Mutating a minibinder against an ATP-binding cassette protein

A loop tryptophan, with a phenylalanine and a proline beside it and several arginines nearby, is the most distinctive residue of this site. The target is an ATP-binding cassette domain-containing protein from Microbacteriaceae, possibly a single domain of it, and the binder is a 64-residue minibinder. All structures and effects here are computed predictions, and real binding may differ.

Target sequence: MSLAPPIATLSAGRIDRAGRSILHDVGLTIPASSLTVVTGANGSGKSTLLLALAGLHPLSNGTLTIADGARRALVLQRSAVTDALPLTVANVVAMGRWFPSRQRDRRRDCLIIAESVSAVGLRGLEKASLSTLSGGQRQRALLAQGLAQRAEILLLDEPAASLDQDGNALLARCIERERARGVAVVLVTHDPVDGLNATQRLHVSAGHVARVA

Starting binder: MSIKEEFEKIFSELFDTGTELSKIARKKFKEYDKEDQKRIIELLKEIKKKNIKDPNEALIIQIF

Modelled complex:
């Protein structure tokens, strides 16, 4: 019996940033429909690993292989656009649809935006300015933007940092729904998130990434 | 001015074009359809108008 190929493979990865070696000899594979939970202290390189997996930071050595046609969505812990611009929840979530197919399908985009807003518990707030939201609500809007991308790999940077217990349960449900759609989820977190059924758990320490479960 | 020229002008006014993230963003911009390119340019112009101090990596990542 052959196994399906992983959706992403990092082999012997080295990642430098600002002239410093951050991560060395990193190996990992990410199956489709999986949840990879990455832990480590602040400053350990967790976010740097995530940027590299997103294709937003180069490897100084090694290879990153992404399954053909797989798109990657990255959801950051913070948004720089929240307080300075008159962006509504709907506006921010709609930015997730800025990667249209060759044929633009506005009806499908509208449905995906509405579904994504609902999935993160922001139904009824579509027209609210992000600047008027709580930190937890803003984090949910950023998550919804990522969900709206309908990517094959979803990369989440500290997605629970601003969330209360209800928000954490919602995050867990969103992750399971994405996995049911075949999406591979990589979640970087300092603290545990209850209700997650991780496929693998990785820990970042001293420039190394090790499987710990 | 073409969409490409308009983008390069506003993008260079906001971001350091020498960074890896900026190179990635400019490559991605070329891949969007024209309507989304226009929306990106409008957003960048609003960021410039609001005089947002030191737009950073997070802003590029969220837009692109």
């Amino acid at each position: 019996m052959s196994l399906a190929p992983p959706i992403a493979t990092l082999s012997a990865g080295r990642i430098d940033r600002a002239g410093r070696s951050i991560l060395h000899d990193v190996g990992l594979t990410i199956p489709a429909s999986s949840l990879t939970v990455v832990t480590g202290a602040n400053g350990s390189g967790k976010s740097t690993l995530l940027l590299a997996l997103a294709g937003l930071h180069p490897l100084s050595n090694g290879t990153l292989t992404i399954a053909d046609g797989a798109r990657r969505a990255l959801v950051l812990q913070r948004s720089a656009v929240t307080d300075a611009l008159p962006l509504t929840v709907a506006n921010v979530v709609a930015m997730g649809r800025w990667f249209p197919s060759r044929q633009r399908d506005r009806r499908r985009d509208c449905l995906i935006i509405a579904e994504s807003v609902s999935a993160v518990g922001l139904r009824g707030l579509e027209k609210a300015s992000l600047s008027t939201l709580s930190g937890g609500q803003r984090q949910r809007a950023l998550l919804a933007q990522g969900l709206a991308q309908r990517a094959e790999i979803l990369l989440l940077d500290e997605p629970a940092a601003s969330l209360d217990q209800d928000g954490n349960a919602l995050l867990a449900r969103c992750i399971e729904r994405e996995r049911a759609r075949g999406v591979a989820v990589v979640l970087v977190t300092h603290d545990p998130v209850d209700g997650l059924n991780a496929t693998q758990r990785l820990h970042v320490s001293a420039g190394h990434v090790a499987r710990v479960a | 001015m073409s969409i490409k020229e308009e983008f390069e002008k506003i993008f260079s006014e906001l971001f350091d074009t020498g960074t890896e993230l900026s190179k990635i963003a400019r490559k991605k911009f070329k891949e969007y359809d024209k309507e989304d390119q226009k929306r990106i340019i409008e957003l960048l112009k609003e960021i410039k108008k609001k005089n947002i101090k030191d737009p950073n990596e997070a802003l590029i990542i969220q837009i692109f």

The starting binder is the first running best, and the first candidate changes its Leu43 to Arg. This helix 3 leucine rests against target Met95 and Trp98. If we introduce the arginine, the prediction is much looser binding. No reliable pose emerges, probably because a charged group is poorly suited to this nonpolar patch.

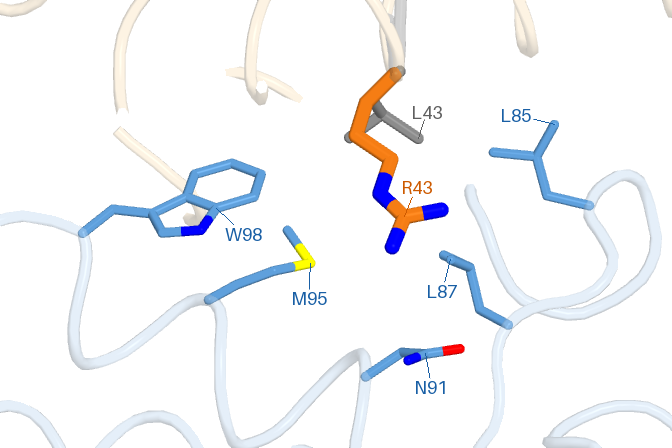
Leu43 to Arg, overlaid on the earlier pose, with the old side chain gray, the new one orange and target residues, including Met95 and Trp98, blue. Here and below, any dashes link polar atoms that lie close in one sampled model; the discussion ignores those that don't recur across predictions.

Next is binder Glu57 to Ala, at a loop position that forms a salt bridge with target Arg17. Once this mutation is made, the binder is expected to grip more loosely than the running best does. Its placement becomes uncertain, and losing the charge pair is a plausible cause.

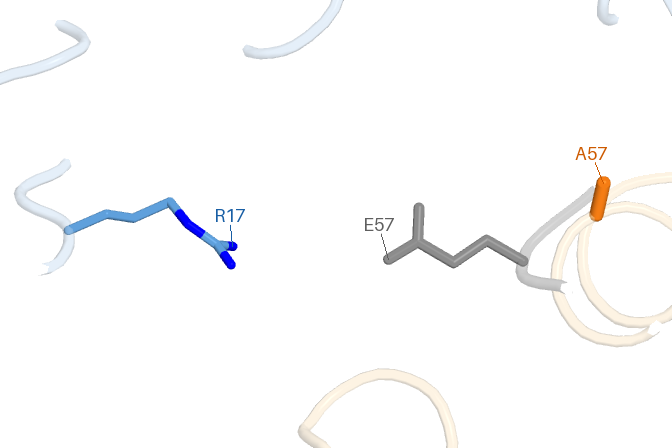
Glu57 to Ala, with target Arg17.

Today's candidate is Ile24 to Leu in binder helix 2, where the isoleucine just grazes target Gly55 and Leu56. Predicted call: reduces binding. Leucine grazes the same residues, while binder Leu59 loses contact with target Ala80. The local contacts do not explain the drop.

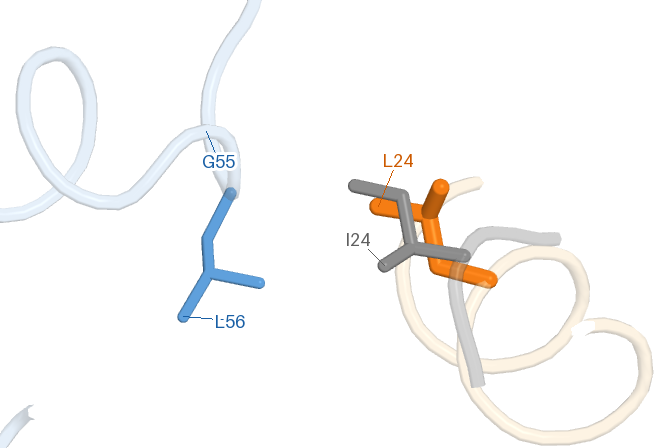
Ile24 to Leu, beside target Gly55 and Leu56.

Binder Leu43 to Ala shortens the side chain lying against target Met95 and Trp98. If we introduce it, we expect far looser binding. The binder has no dependable pose. Since alanine adds no charge and is also very costly, the position seems to need nonpolar bulk.

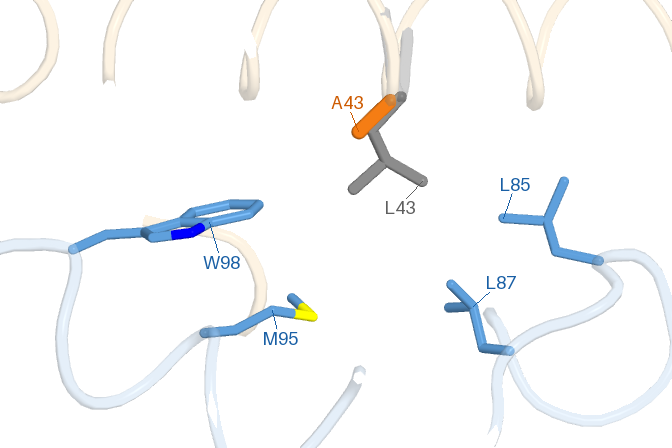
Leu43 to Ala, overlaid on the earlier pose near target Met95 and Trp98.

Three binder mutations come together: Leu21 to Asp, Ile40 to Thr and Phe64 to Met. Leu21 in helix 2 touches target Leu56, Ile40 in helix 3 touches target Trp98, and the terminal Phe64 has no steady partner. Once these are made, the predicted grip is much looser than that of the running best. The pose is unresolved. Making two nonpolar contacts polar may be responsible, though no single mutation can be blamed.

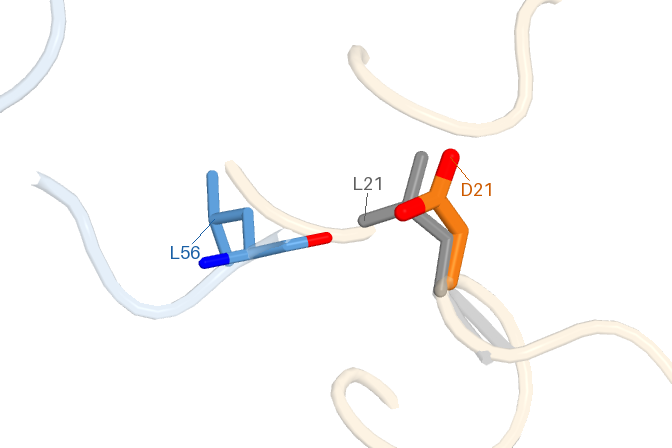
Leu21 to Asp, overlaid on the earlier pose beside target Leu56.

The next binder pairs Lys28 to Asp with Asp36 to Glu. Lys28 in helix 2 makes no lasting target contact, whereas Asp36 in helix 3 lies against target Trp98 and forms a salt bridge with Arg104. Predicted call: reduces binding. Without a trustworthy pose, there are no new contacts to suggest which mutation matters.

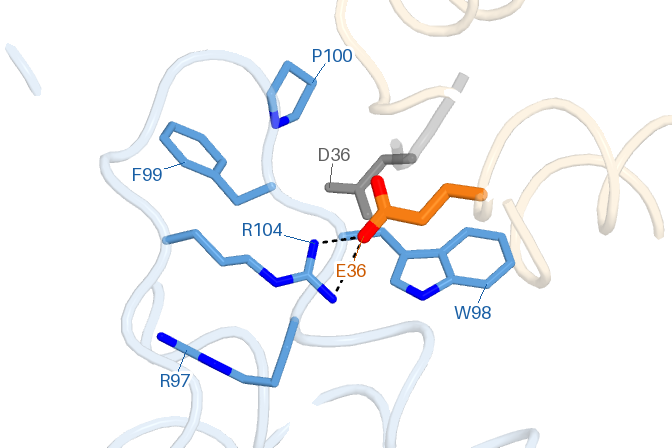
Asp36 to Glu, with target Trp98 and Arg104.

Binder Glu57 to Gln keeps the approximate shape of target Arg17's partner but removes its charge. If we introduce it, the modelled result is looser binding. Gln57 holds no steady contact. Binder Leu43 and Lys50 gain contacts with target Leu87 and Pro86 respectively, and binder Leu59 leaves target Ala80. With both alanine and glutamine falling short, the negative charge appears to be what counts.

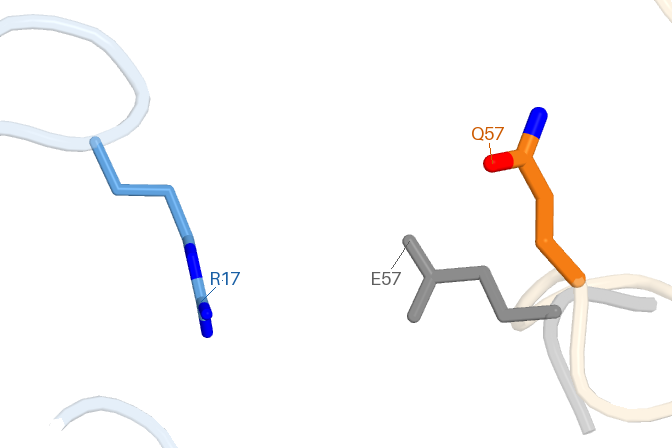
Glu57 to Gln, with target Arg17.

Binder Asp36 to Glu now comes alone, lengthening the acid that meets target Trp98 and Arg104. Once it is made, the binder is predicted to hold more loosely than the running best. Glu36 keeps Trp98 but loses the salt bridge, binder Leu43 slips off target Trp98, and binder Ile52 off target Leu85. The charge is unchanged, so the shorter reach of aspartate probably fits better.

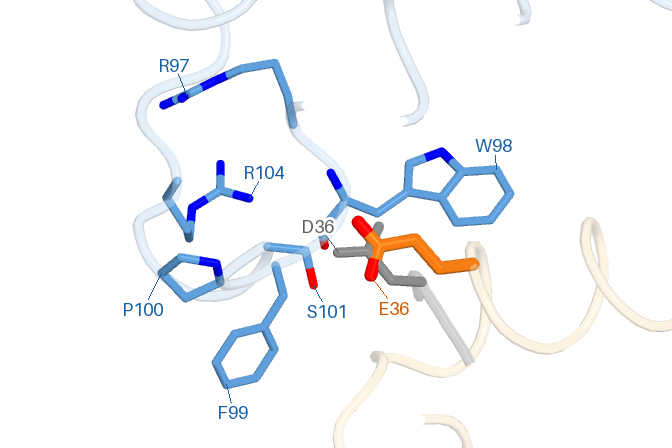
Asp36 to Glu, among target Trp98, Ser101 and Arg104.

Today's binder carries Leu21 to Glu, Tyr32 to Phe and Phe64 to His. Leu21 contacts target Leu56, the loop residue Tyr32 contacts target Phe99, and Phe64 has no regular contact. Predicted call: reduces binding. No clear pose is found. An acid facing Leu56 is again a suspect, but again it is not tested alone.

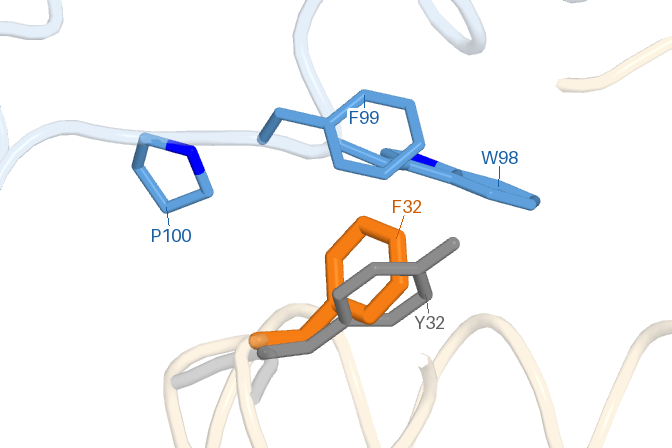
Tyr32 to Phe, overlaid on the earlier pose by target Trp98, Phe99 and Pro100.

Another candidate combines binder Asp33 to Met, Asp36 to Trp and Ile63 to Phe. Both aspartates pair with target Arg104, Asp36 also touches target Trp98, and Ile63 in helix 4 brushes target Met95 and Trp98. If we introduce all three, we expect much looser binding. The binder cannot be placed with confidence. Removing both acids and crowding the tryptophan with large rings could each contribute.

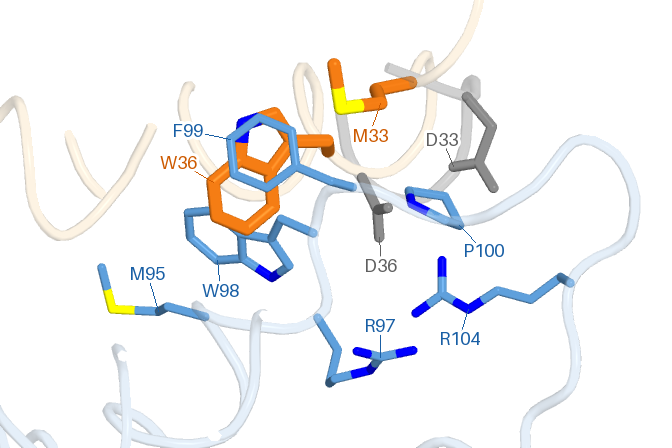
Asp36 to Trp and Asp33 to Met, overlaid on the earlier pose around target Trp98 and Arg104.

Binder Lys50 to Tyr changes a helix 3 residue that only skims target Ala84, Leu85 and Pro86. Once it is made, the binder is predicted to grip more tightly than the running best does. Tyr50 settles against Leu85 and Pro86, although binder Ile47 gives up Leu85. A flat aromatic ring probably covers this nonpolar loop better than a flexible, charged lysine. This candidate becomes the running best.

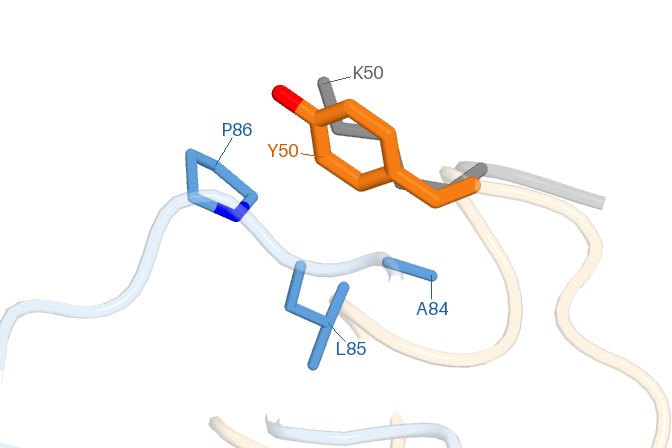
Lys50 to Tyr, with target Ala84, Leu85 and Pro86.

Next we look at binder Leu21 to Ile with Leu59 to Gln. Leu21 touches target Leu56, and Leu59 in helix 4 touches target Val81. Predicted call: reduces binding. Both contacts survive, Gln59 adds target Ala80, and helix 3 gains contacts with target Val81 and Leu85. However, binder Leu43 loses target Met95, and binder Gln62 loses its backbone hydrogen bond to target Gln145. These indirect losses may outweigh the gains.

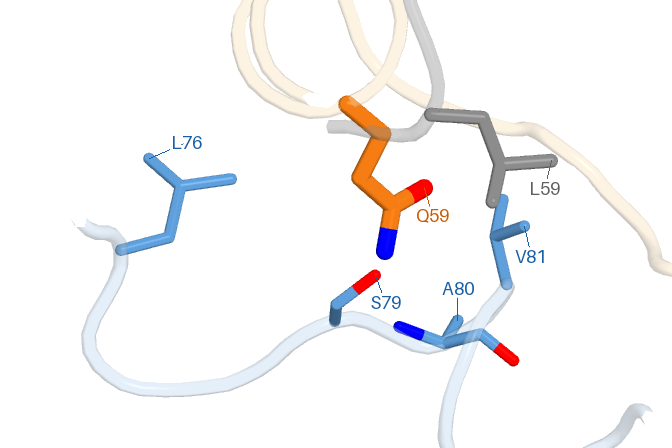
Leu59 to Gln, near target Ala80 and Val81.

Binder Glu31 to Asp comes with Glu46 to Leu. Glu31 in helix 2 rests on target Pro100, and Glu46 in helix 3 scarcely reaches target Leu85. If we introduce the pair, the prediction is much tighter binding. Asp31 stays on Pro100, and Leu46 meets target Pro86. Replacing an acid with leucine beside a nonpolar loop is a plausible benefit, though the shorter residue at 31 may share the credit. Both are carried forward.

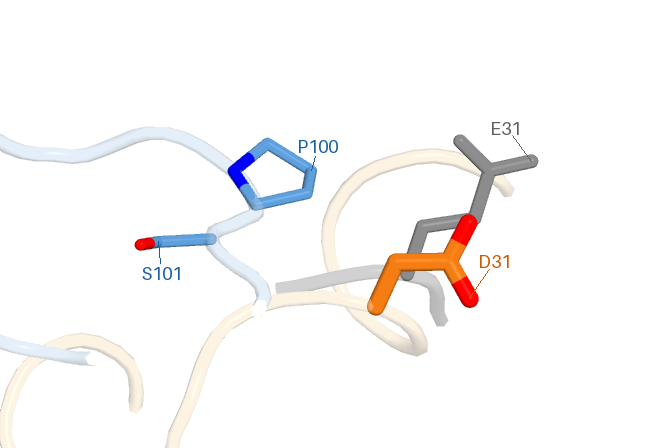
Glu31 to Asp, with target Pro100 and Ser101.

The next binder has Tyr32 to Phe, Ala58 to Asp and Ile61 to Lys. Tyr32 lies across target Trp98, Phe99 and Pro100. In helix 4, Ala58 lightly touches target Leu76, Arg78 and Ser79, while Ile61 sits against target Leu56, Leu74 and Leu76. Once these are made, the modelled grip is tighter than that of the running best, and all three are kept.

Phe32 retains the same partners. Asp58 contacts Leu76 and Ser79 and hydrogen-bonds to the backbone of target Ala80. Lys61 keeps the leucines and adds target Leu51, presumably through its long hydrocarbon stem. Elsewhere, binder Asp31 gains a backbone-to-backbone hydrogen bond with target Ser101, binder Glu35 pairs with target Arg104, and binder Leu46 leaves target Pro86. The new polar contacts may explain the gain, but it cannot be assigned to one mutation.

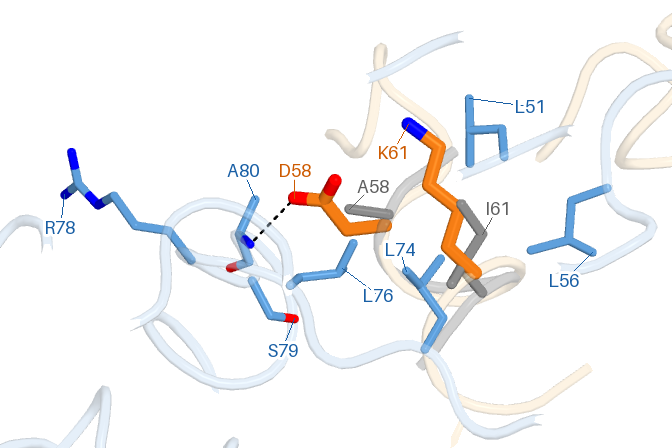
Ile61 to Lys and Ala58 to Asp, with target Leu51, Leu56, Leu74, Leu76, Ser79 and Ala80.

Today brings binder Glu42 to Asp, Ile47 to Val and Ile52 to Ala. In helix 3, Glu42 has no stable partner and Ile47 touches target Val81, while the loop residue Ile52 covers target Ala84 and Leu85. Predicted call: binding is about unchanged. Val47 keeps Val81, Ala52 makes only glancing contact, and binder Asp58 loses target Ser79 and its bond to Ala80. Binder Leu46 regains target Pro86, perhaps compensating. The running best stays.

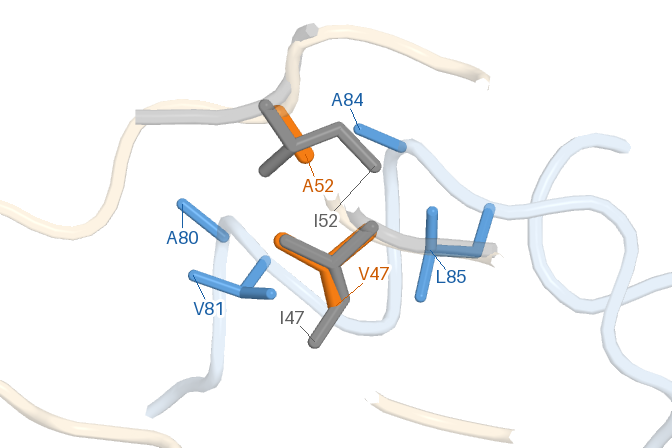
Ile52 to Ala and Ile47 to Val, near target Val81, Ala84 and Leu85.

Binder Glu20 to Pro, Arg39 to Asn and Gln62 to Met come next. Glu20 in helix 2 touches target Pro58. Arg39 in helix 3 lies on target Trp98, near the like charges of Arg102 and Arg104. Gln62 in helix 4 hydrogen-bonds to target Ser79 and Gln145 and touches Met95. If we introduce these, we expect roughly steady binding, so none is kept. Pro20 and Asn39 preserve the packing. Met62 meets target Thr82 and retains only the backbone hydrogen bond to Gln145. Relief of charge repulsion may offset the lost side-chain bonds.

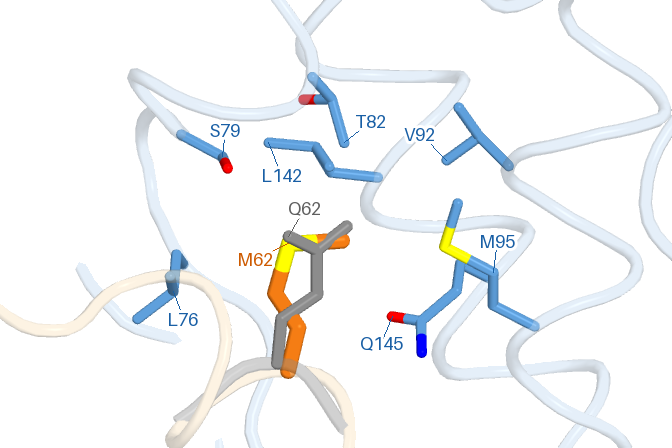
Gln62 to Met, with target Ser79, Thr82, Met95 and Gln145.

Binder Gln62 to Met now comes with Asn56 to Met, replacing the partner of target Ser79 and Gln145 and a loop residue without steady contact. Once both are made, the binder is expected to grip more loosely than the running best. Met56 finds no partner, and Met62 touches target Leu76 and Thr82, again keeping the backbone bond. Binder Glu20 and Leu21 lose target Pro58 and Leu56. The missing glutamine bonds may go uncompensated here, though Met56 could also matter.

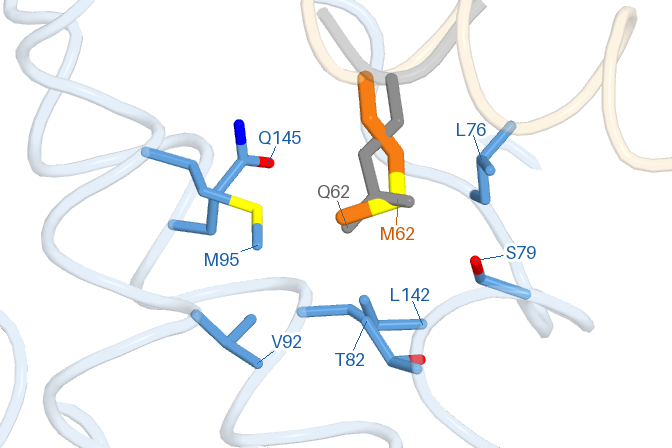
Gln62 to Met, among target Leu76, Ser79, Thr82 and Gln145.

We turn to binder Asp58 to Phe, where the aspartate touches target Leu76 and Ser79 and bonds to the Ala80 backbone. Predicted call: reduces binding. Phe58 keeps the packing but cannot form that hydrogen bond. Binder Lys61 loses target Leu74, binder Gln62 loses its bond to target Ser79, and binder Ile47 shifts from target Val81 to Leu85. Since an earlier candidate loses the Ala80 bond at no net cost, the ring's disturbance of its neighbours probably contributes.

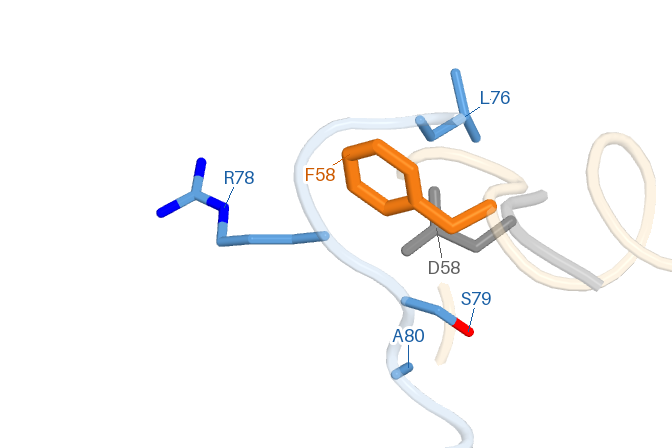
Asp58 to Phe, with target Leu76, Ser79 and Ala80.

The overall best carries Glu31 to Asp, Tyr32 to Phe, Glu46 to Leu, Lys50 to Tyr, Ala58 to Asp and Ile61 to Lys. It is predicted to bind far better than the starting binder, with a confidently modelled interface.

Final binder: MSIKEEFEKIFSELFDTGTELSKIARKKFKDFDKEDQKRIIELLKLIKKYNIKDPNEDLIKQIF

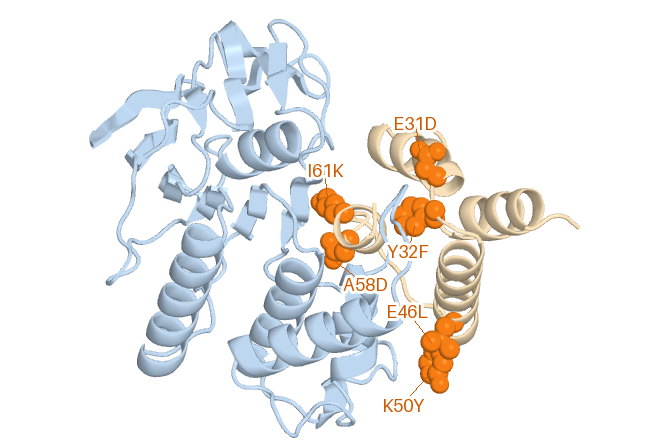
The final complex, with the target pale blue, the binder pale orange and side chains that differ from the start as orange spheres.

The predictions favor a binder that surrounds target Trp98 with nonpolar side chains, here Phe32, Ile40, Leu43 and Ile63, with the clearest evidence for Leu43. Beside them, binder acids at 33, 35 and 36 meet the target's arginines, and aspartate is preferred to glutamate at 36. The target's Leu85 and Pro86 loop suits an aromatic ring at binder position 50 and possibly leucine at 46.

In and near binder helix 4, the predictions favor glutamate at 57 and aspartate over phenylalanine at 58. A long side chain at 61 against the target's leucines and a hydrogen-bonding glutamine at 62 also fit, though both are tested only in combinations. The changes to avoid are charge or lost bulk at 43, neutralizing 57 and leucine at 24, and, less certainly, placing an acid at 21 or removing the acids that face target Arg104.